# Shaping a nanobody interface against a lipid-transfer protein

Target, a non-specific lipid-transfer protein from the walnut family (Juglandaceae): MERKTNLMAFGLMMMLLILSATTARADLCQDALKSLMPCFAFLTGFSPPPPNAGCCQGAQDVLNKATTSADRKALCVCFKNVIGQGGILPDRAEQLPELCNVKTPVPIRSDVDCDKL

Starting nanobody (VHH): EVQLLESGGGLVQPGGSLRLSCAASGFTYSYLFMSWVRQAPGKGPEWVSGIDDETGKTYYARSVEGRFTISRDNSKNTLYLQMNSLRAEDTAVYYCAKFQITIGGGIVILRIHRGQGTLVTVSS

Folding the sequences together gives this model.
């Protein structure tokens, strides 16, 4: 009984670790975009500068989550994909960090080589 | 195909109230942020309010905070803007917008939907 419980707990823990690692990388883009959702009115030209306070807080939250080189590369790819689809004004995407007073090592442009971060 | 229809605009005296509605159709599975933006005659657009569909968190421009309340009724797929203590400077065409993010297979798709607007006039 104890041996079955320990093996099941070990298998569940390994599954949770694998799911957490997988969801952390896939979820990083998703979580970043969710945090930045208040920015889309500004980013798409629906509203003028400056970005609202919810947008700027979201930008800071994204920066706080990007702690490793792998995180920054994943976000770079994520943002490049979103900007490359159209709808987001590229100049506004580039201006967002400065307008929100957020210092980011992740470039926010569609022409970035994310492998060089 | 998603369509947004605003309603509830009209003529109101200063200090009055109006409730704007934005009905959506063609809903799909995605992450949603919905906003109100207004444009006064002869002025540029101004962001008014937004709501995160997943968390219910709300956001307001400083010019409307405390007077306007954004909300959503998921059962009717409808966005609302309750506008109280209206002032002449609130006169504008009010638009709703939906920002939709779909993530799958490492691909992110952003879709932007905008209504046709509803006119609010605040005048004595």
């Amino acid at each position: 009984m104890e041996r079955k419980t320990n093996l099941m707990a070990f298998g569940l823990m390994m599954m949770l670790l694998i799911l957490s690692a997988t969801t952390a990388r896939a979820d990083l883009c998703q979580d970043a975009l969710k945090s930045l959702m208040p920015c889309f009115a500004f980013l798409t030209g629906f509203s003028p500068p400056p970005p609202n306070a919810g947008c700027c807080q979201g930008a800071q939250d994204v920066l706080n989550k990007a702690t490793t080189s792998a995180d920054r590369k994943a976000l770079c790819v994520c943002f490049k994909n979103v900007i490359g689809q159209g709808g987001i004004l590229p100049d506004r995407a580039e201006q967002l960090p400065e307008l929100c007073n957020v210092k980011t090592p992740v470039p926010i442009r569609s022409d970035v080589d994310c492998d060089k971060l | 195909e998603v369509q947004l229809l605003e309603s509830g605009g009209g003529l109101v005296q200063p200090g009055g109230s109006l409730r704007l509605s934005c009905a959506a159709s063609g809903f799909t599975y995605s992450y949603l942020f919905m906003s109100w933006v207004r444009q006064a005659p002869g002025k540029g657009p101004e962001w008014v309010s937004g709501i995160d569909d997943e968390t219910g968190k709300t956001y307001y421009a400083r010019s409307v905070e405390g007077r306007f309340t954004i909300s959503r009724d998921n059962s009717k797929n409808t966005l609302y803007l309750q506008m109280n203590s209206l002032r002449a400077e609130d006169t504008a065409v009010y638009y709703c917008a939906k920002f939709q993010i779909t993530i799958g297979g490492g691909i992110v798709i952003l879709r932007i939907h905008r209504g046709q607007g509803t006119l609010v006039t605040v005048s004595s």

The site is largely helical. Target residues L33, M37, P38, F40, A41 and V82 offer a nonpolar surface, bordered by polar Q30 and K34 and by T44 and the loop carrying F46. Numbering runs sequentially along each chain and follows no antibody scheme.

All structures and binding effects here are computed, not measured in a laboratory. Each design is made from and compared with the parent, meaning the best design so far.

## The middle of the site and its flanks

The first design carries F99→Y in the binder's CDR3, and is predicted to bind less strongly than the parent. Binder F99 lies against target F40, A41, T44 and F46, whereas the tyrosine variant cannot be placed reliably. Tyrosine adds only a hydroxyl, which suggests that these mostly nonpolar surroundings lack either room or a hydrogen-bond partner for it.

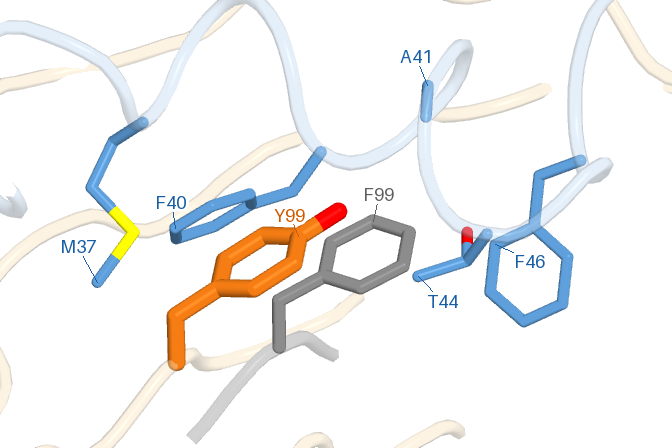
Binder F99→Y, with the old side chain in gray, the new one in orange, and target M37, F40, A41, T44 and F46 in blue. Dashes in these pictures mark polar contacts in a single prediction; a bond that most other predictions lack is treated as absent in the text.

The binder is next altered by F33→E and F99→M, and its modelled grip loosens. In the parent, CDR1 residue F33 covers target M37 and P38. The variant's position is uncertain, but glutamate would bring a charge to that nonpolar patch, while methionine would replace a rigid ring with a flexible chain. Either could be responsible.

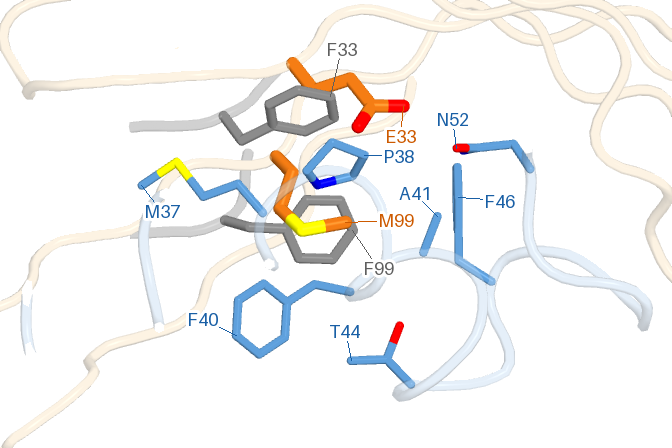
Binder F33→E and F99→M near target M37, P38, F40 and F46.

The model says that F33→A with E54→W weakens the interface. Alanine removes the ring that meets target M37 and P38, and tryptophan in CDR2 cannot reproduce the salt bridge from binder E54 to target K34. Both losses are plausible causes, though there is no dependable structure to check them against.

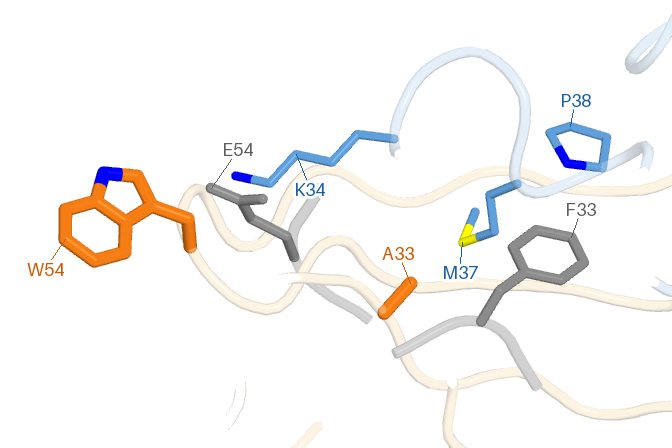
Binder F33→A and E54→W beside target K34, M37 and P38.

For predicted binding, F33→L with A97→V is harmful. Binder A97, at the base of CDR3, touches target F46 in the parent, and the variant's contacts are unresolved. Both changes preserve nonpolar character, so shape may be the problem: leucine lacks a flat ring, and valine needs more room than alanine.

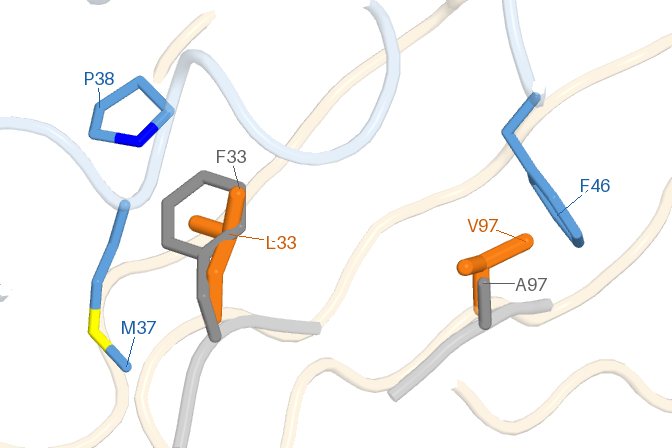
Binder F33→L and A97→V, laid onto the parent's pose, with target M37, P38 and F46.

The form with Y31→K and I103→W is expected to grip far less tightly. In the parent, CDR1 residue Y31 hydrogen-bonds to target Q30 and rests against K34, while CDR3 residue I103 also meets target Q30. No clear binding arrangement emerges for the variant. The new lysine might repel target K34, or the tryptophan might crowd this edge.

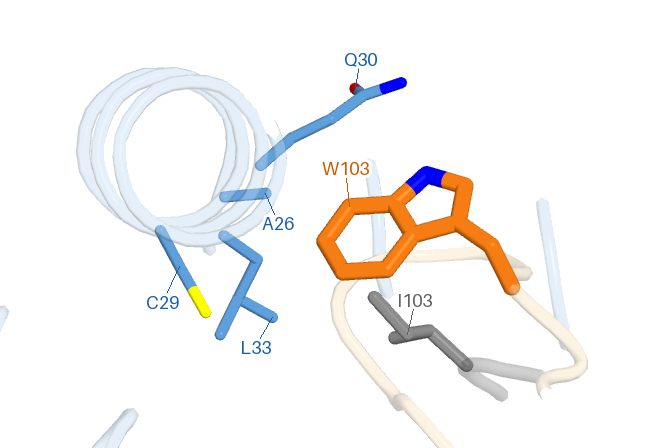
Binder I103→W with target A26, C29, Q30 and L33.

When Y59→S and F99→T are assessed together, computed binding is far weaker than the parent's. Binder Y59, in CDR2, normally reaches target P38 and G54. The model cannot settle on a complex, but exchanging two aromatic rings for short polar groups probably leaves much of the nonpolar site uncovered.

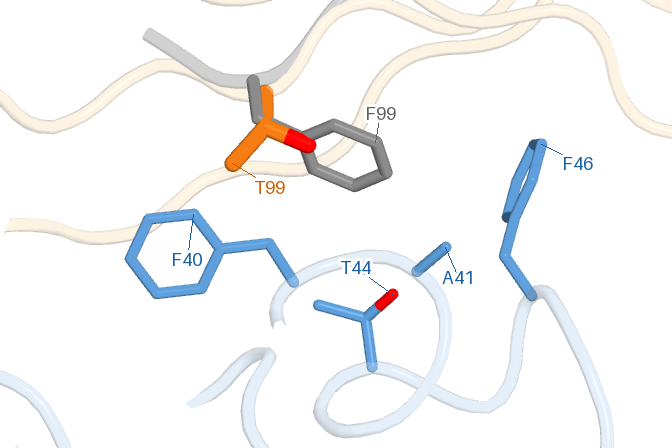
Binder F99→T, laid onto the parent's pose, with target F40, A41, T44 and F46.

## CDR3 along the target's helices

The binder is altered by F99→V and I112→F, both in CDR3, and its predicted grip stays about the same. Valine keeps target F40 and gains M37, but gives up A41, T44 and F46. Binder position 112 moves from touching target T44 and G87 to touching F40 and T44. The new ring may compensate for the one removed, although neither change is tested alone. The parent is retained.

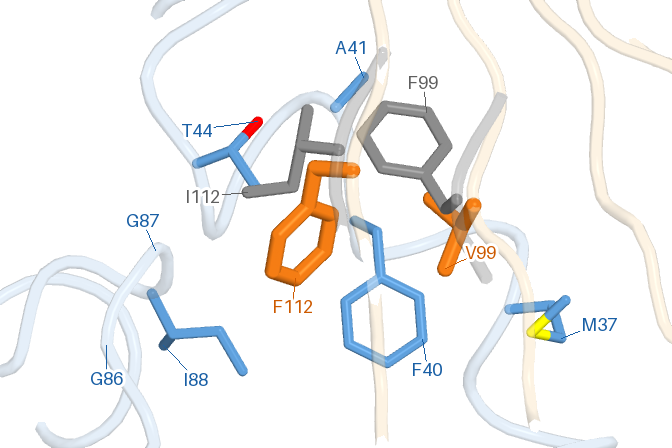
Binder F99→V and I112→F among target M37, F40, A41, T44 and G87.

The model says that I112→V strengthens the interface. Valine, shorter by one carbon, stays against target T44 and no longer reaches G87. The contacts alone do not explain the gain, though a smaller side chain may let its neighbours settle more comfortably. This design becomes the parent, and V112 is carried forward.

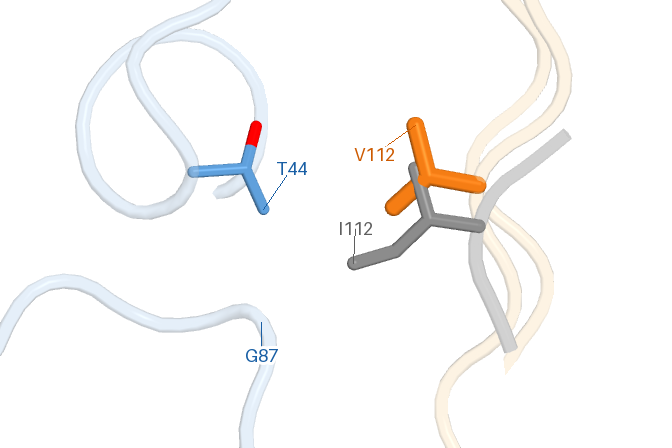
Binder I112→V beside target T44 and G87.

Combining F99→Y with V108→W harms predicted binding. Of the target residues that surround binder F99, tyrosine keeps only F40. At binder position 108, tryptophan preserves the contact with target L33 and the backbone hydrogen bond to Q85, but trades V82 for C29 and Q30. Framework contacts also shift, and binder V112 leaves target T44. Since F99→Y is unfavorable alone, the tryptophan's own effect is unclear.

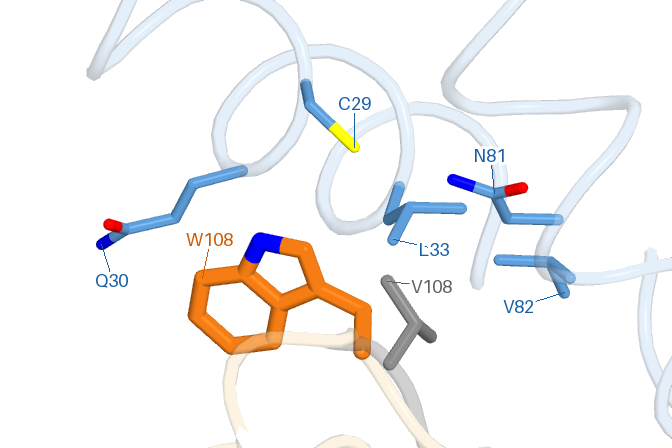
Binder V108→W with target C29, Q30, L33, N81 and V82.

## CDR1 and CDR3 around target M37 and F40

The form with Y31→D and S35→Y grips far less tightly in the model. In this parent, binder Y31 lies along target Q30, K34 and M37, while binder S35 only grazes target A41 and F46. The variant has no trustworthy placement. Aspartate would give up a broad contact surface, and tyrosine may be too large for the space serine occupies.

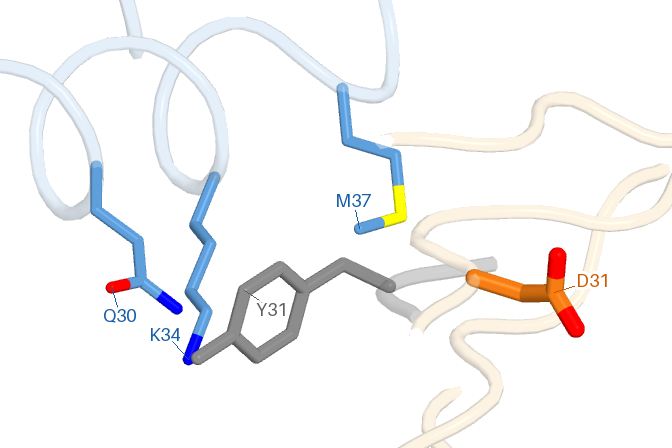
Binder Y31→D facing target Q30, K34 and M37.

The design with F33→L and F99→N is predicted to bind far less strongly than the parent. It removes the rings that cover target M37 and P38 and the patch around F40, and what replaces those contacts cannot be determined. Burying asparagine's amide without hydrogen-bond partners would be costly, and leucine may add to the loss.

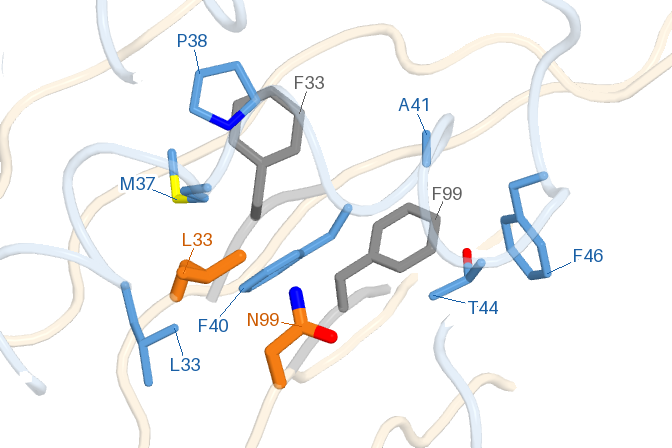
Binder F33→L and F99→N near target M37, P38, F40 and F46.

The binder is altered by F99→Y alone, now alongside V112, and its computed grip loosens greatly. The parent's fit against target F40, A41, T44 and F46 again gives way to an ill-defined complex. Seeing a penalty in two backgrounds supports the inference that the hydroxyl suits this position poorly.

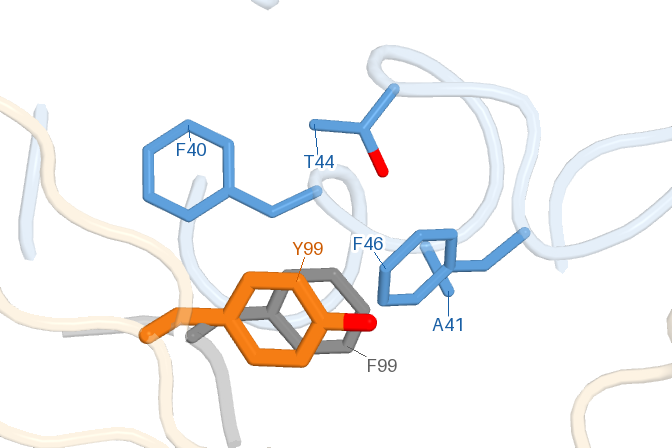
Binder F99→Y with target F40, A41, T44 and F46.

According to the model, I101→W with V108→S weakens the interface. At binder position 101, tryptophan keeps target F40 but exchanges M37 for L33. Serine at 108 makes no lasting contact, so the packing against target L33 and V82 and the backbone hydrogen bond to Q85 disappear. Elsewhere, binder D52 replaces Y31 against target M37. The loss of a nonpolar anchor is a likely contributor, but the bulky tryptophan could share the blame.

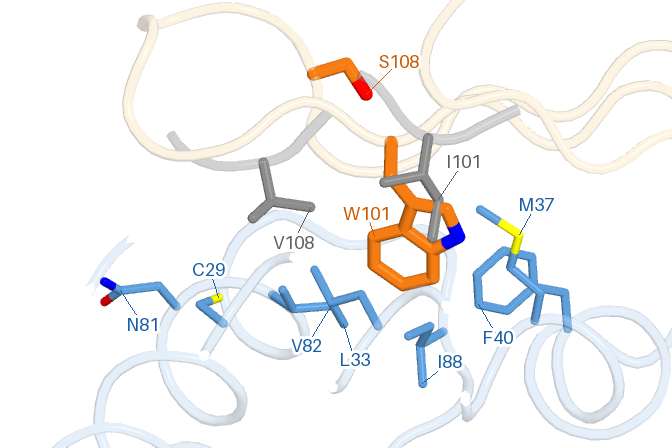
Binder I101→W and V108→S among target L33, M37, F40 and V82.

## From target Q30 across to the F46 loop

For predicted binding, T102→P with I103→K in CDR3 is beneficial. In the parent, binder T102 has no consistent contact and I103 rests on target Q30; afterwards, both positions merely brush Q30. Binder Y31 also loses its hydrogen bond and packing with target Q30, and binder E54 loses its salt bridge to target K34.

These contacts do not account for the improvement. Proline may restrict the loop to a useful shape, or lysine may suit a partly exposed position better than isoleucine. Both changes pass into the new parent.

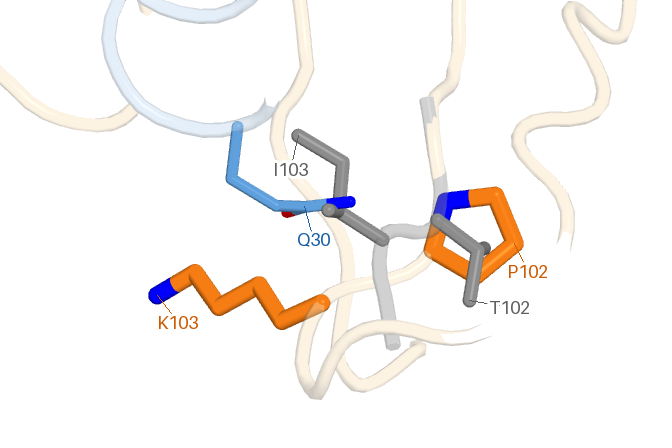
Binder T102→P and I103→K near target Q30, with the old binder laid onto the new pose.

The form with S35→M and F99→Y is predicted to grip far less tightly. Methionine keeps serine's contact with target F46 and adds A41, while tyrosine holds target F40 and A41 but loses T44 and F46. In the binder's framework, V37 and W47 part from target S47, and Y95 parts from target F46. The salt bridge from binder E54 returns without rescuing the design, which suggests that the fit around the target's loop matters more.

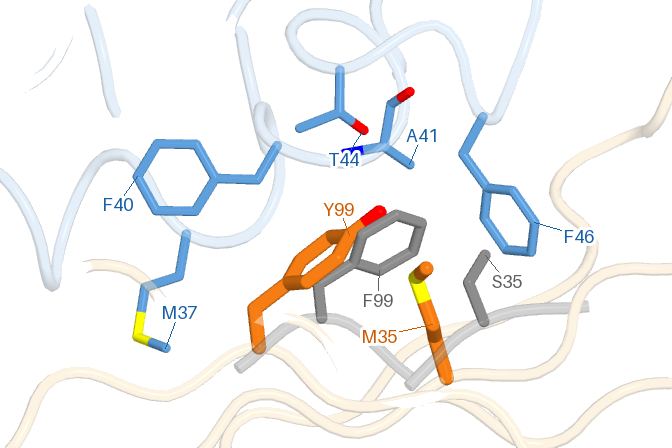
Binder S35→M and F99→Y with target M37, F40, A41, T44 and F46.

Assessed together, Y31→I and L110→Y give far weaker computed binding than the parent. Binder Y31 here contacts target K34 and M37, and CDR3 residue L110 nestles against target F40 and I88. With no reliable structure for the variant, the reasons are tentative: isoleucine may cover less surface than the ring, and tyrosine may be too long or polar for leucine's niche.

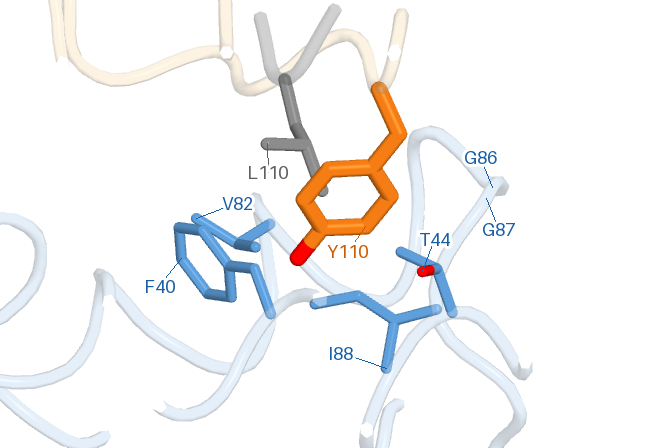
Binder L110→Y near target F40, T44, V82 and I88.

The binder is altered by S30→G in CDR1 and G105→P in CDR3, and its modelled grip tightens. Neither position holds a persistent contact before or after, but binder Y31 regains its packing against target Q30. The effect is probably indirect, with glycine freeing the backbone beside Y31 or proline steadying CDR3. Both changes are kept.

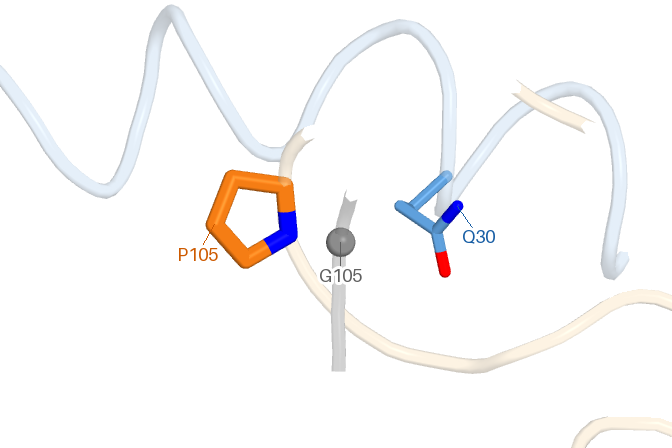
Binder G105→P with target Q30.

## What this target wants

The best design overall carries S30→G, T102→P, I103→K, G105→P and I112→V. It is predicted to bind far better than the start, and its interface is modelled with confidence.

Its sequence: EVQLLESGGGLVQPGGSLRLSCAASGFTYGYLFMSWVRQAPGKGPEWVSGIDDETGKTYYARSVEGRFTISRDNSKNTLYLQMNSLRAEDTAVYYCAKFQIPKGPGIVILRVHRGQGTLVTVSS

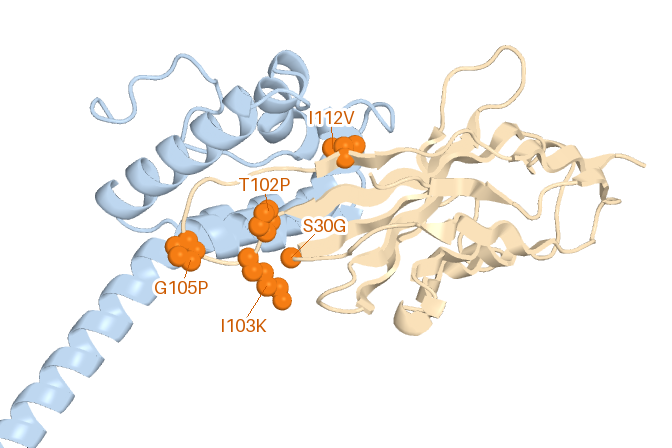
The whole final complex, with the target in pale blue, the binder in pale orange, and side chains that differ from the start as orange spheres.

The predictions favor a nonpolar core built around binder F99, which meets target F40, A41, T44 and F46. Valine is tolerated there when paired with I112→F, but every design with tyrosine, threonine or asparagine at 99 fares worse. Aliphatic binder side chains extend the core: I101 on target L33, M37 and F40, V108 on target L33 and V82, and L110 on target F40 and I88.

Around this core, the favored designs keep aromatic binder residues Y31, F33 and Y59 along the target helix from Q30 to P38, and small residues at 35 and 97. These preferences, like those at 101, 108 and 110, rest on paired changes and are less certain individually. Binder V37, Y95, A97 and R114 surround target F46, while binder P45 and W47 contact the loop beyond it. Hydrogen bonds link the backbone of binder P102 and G104 to target Q30, the backbone of binder V108 to target Q85, and binder R114 to the backbone of target T44.

The predicted gains come from a smaller side chain at binder position 112 and from paired loop changes that include prolines, and the salt bridge to target K34 appears dispensable. Overall, the predictions favor preserving the nonpolar fit and adjusting the loops around it, while avoiding polar groups in the core and extra bulk where the surfaces already meet.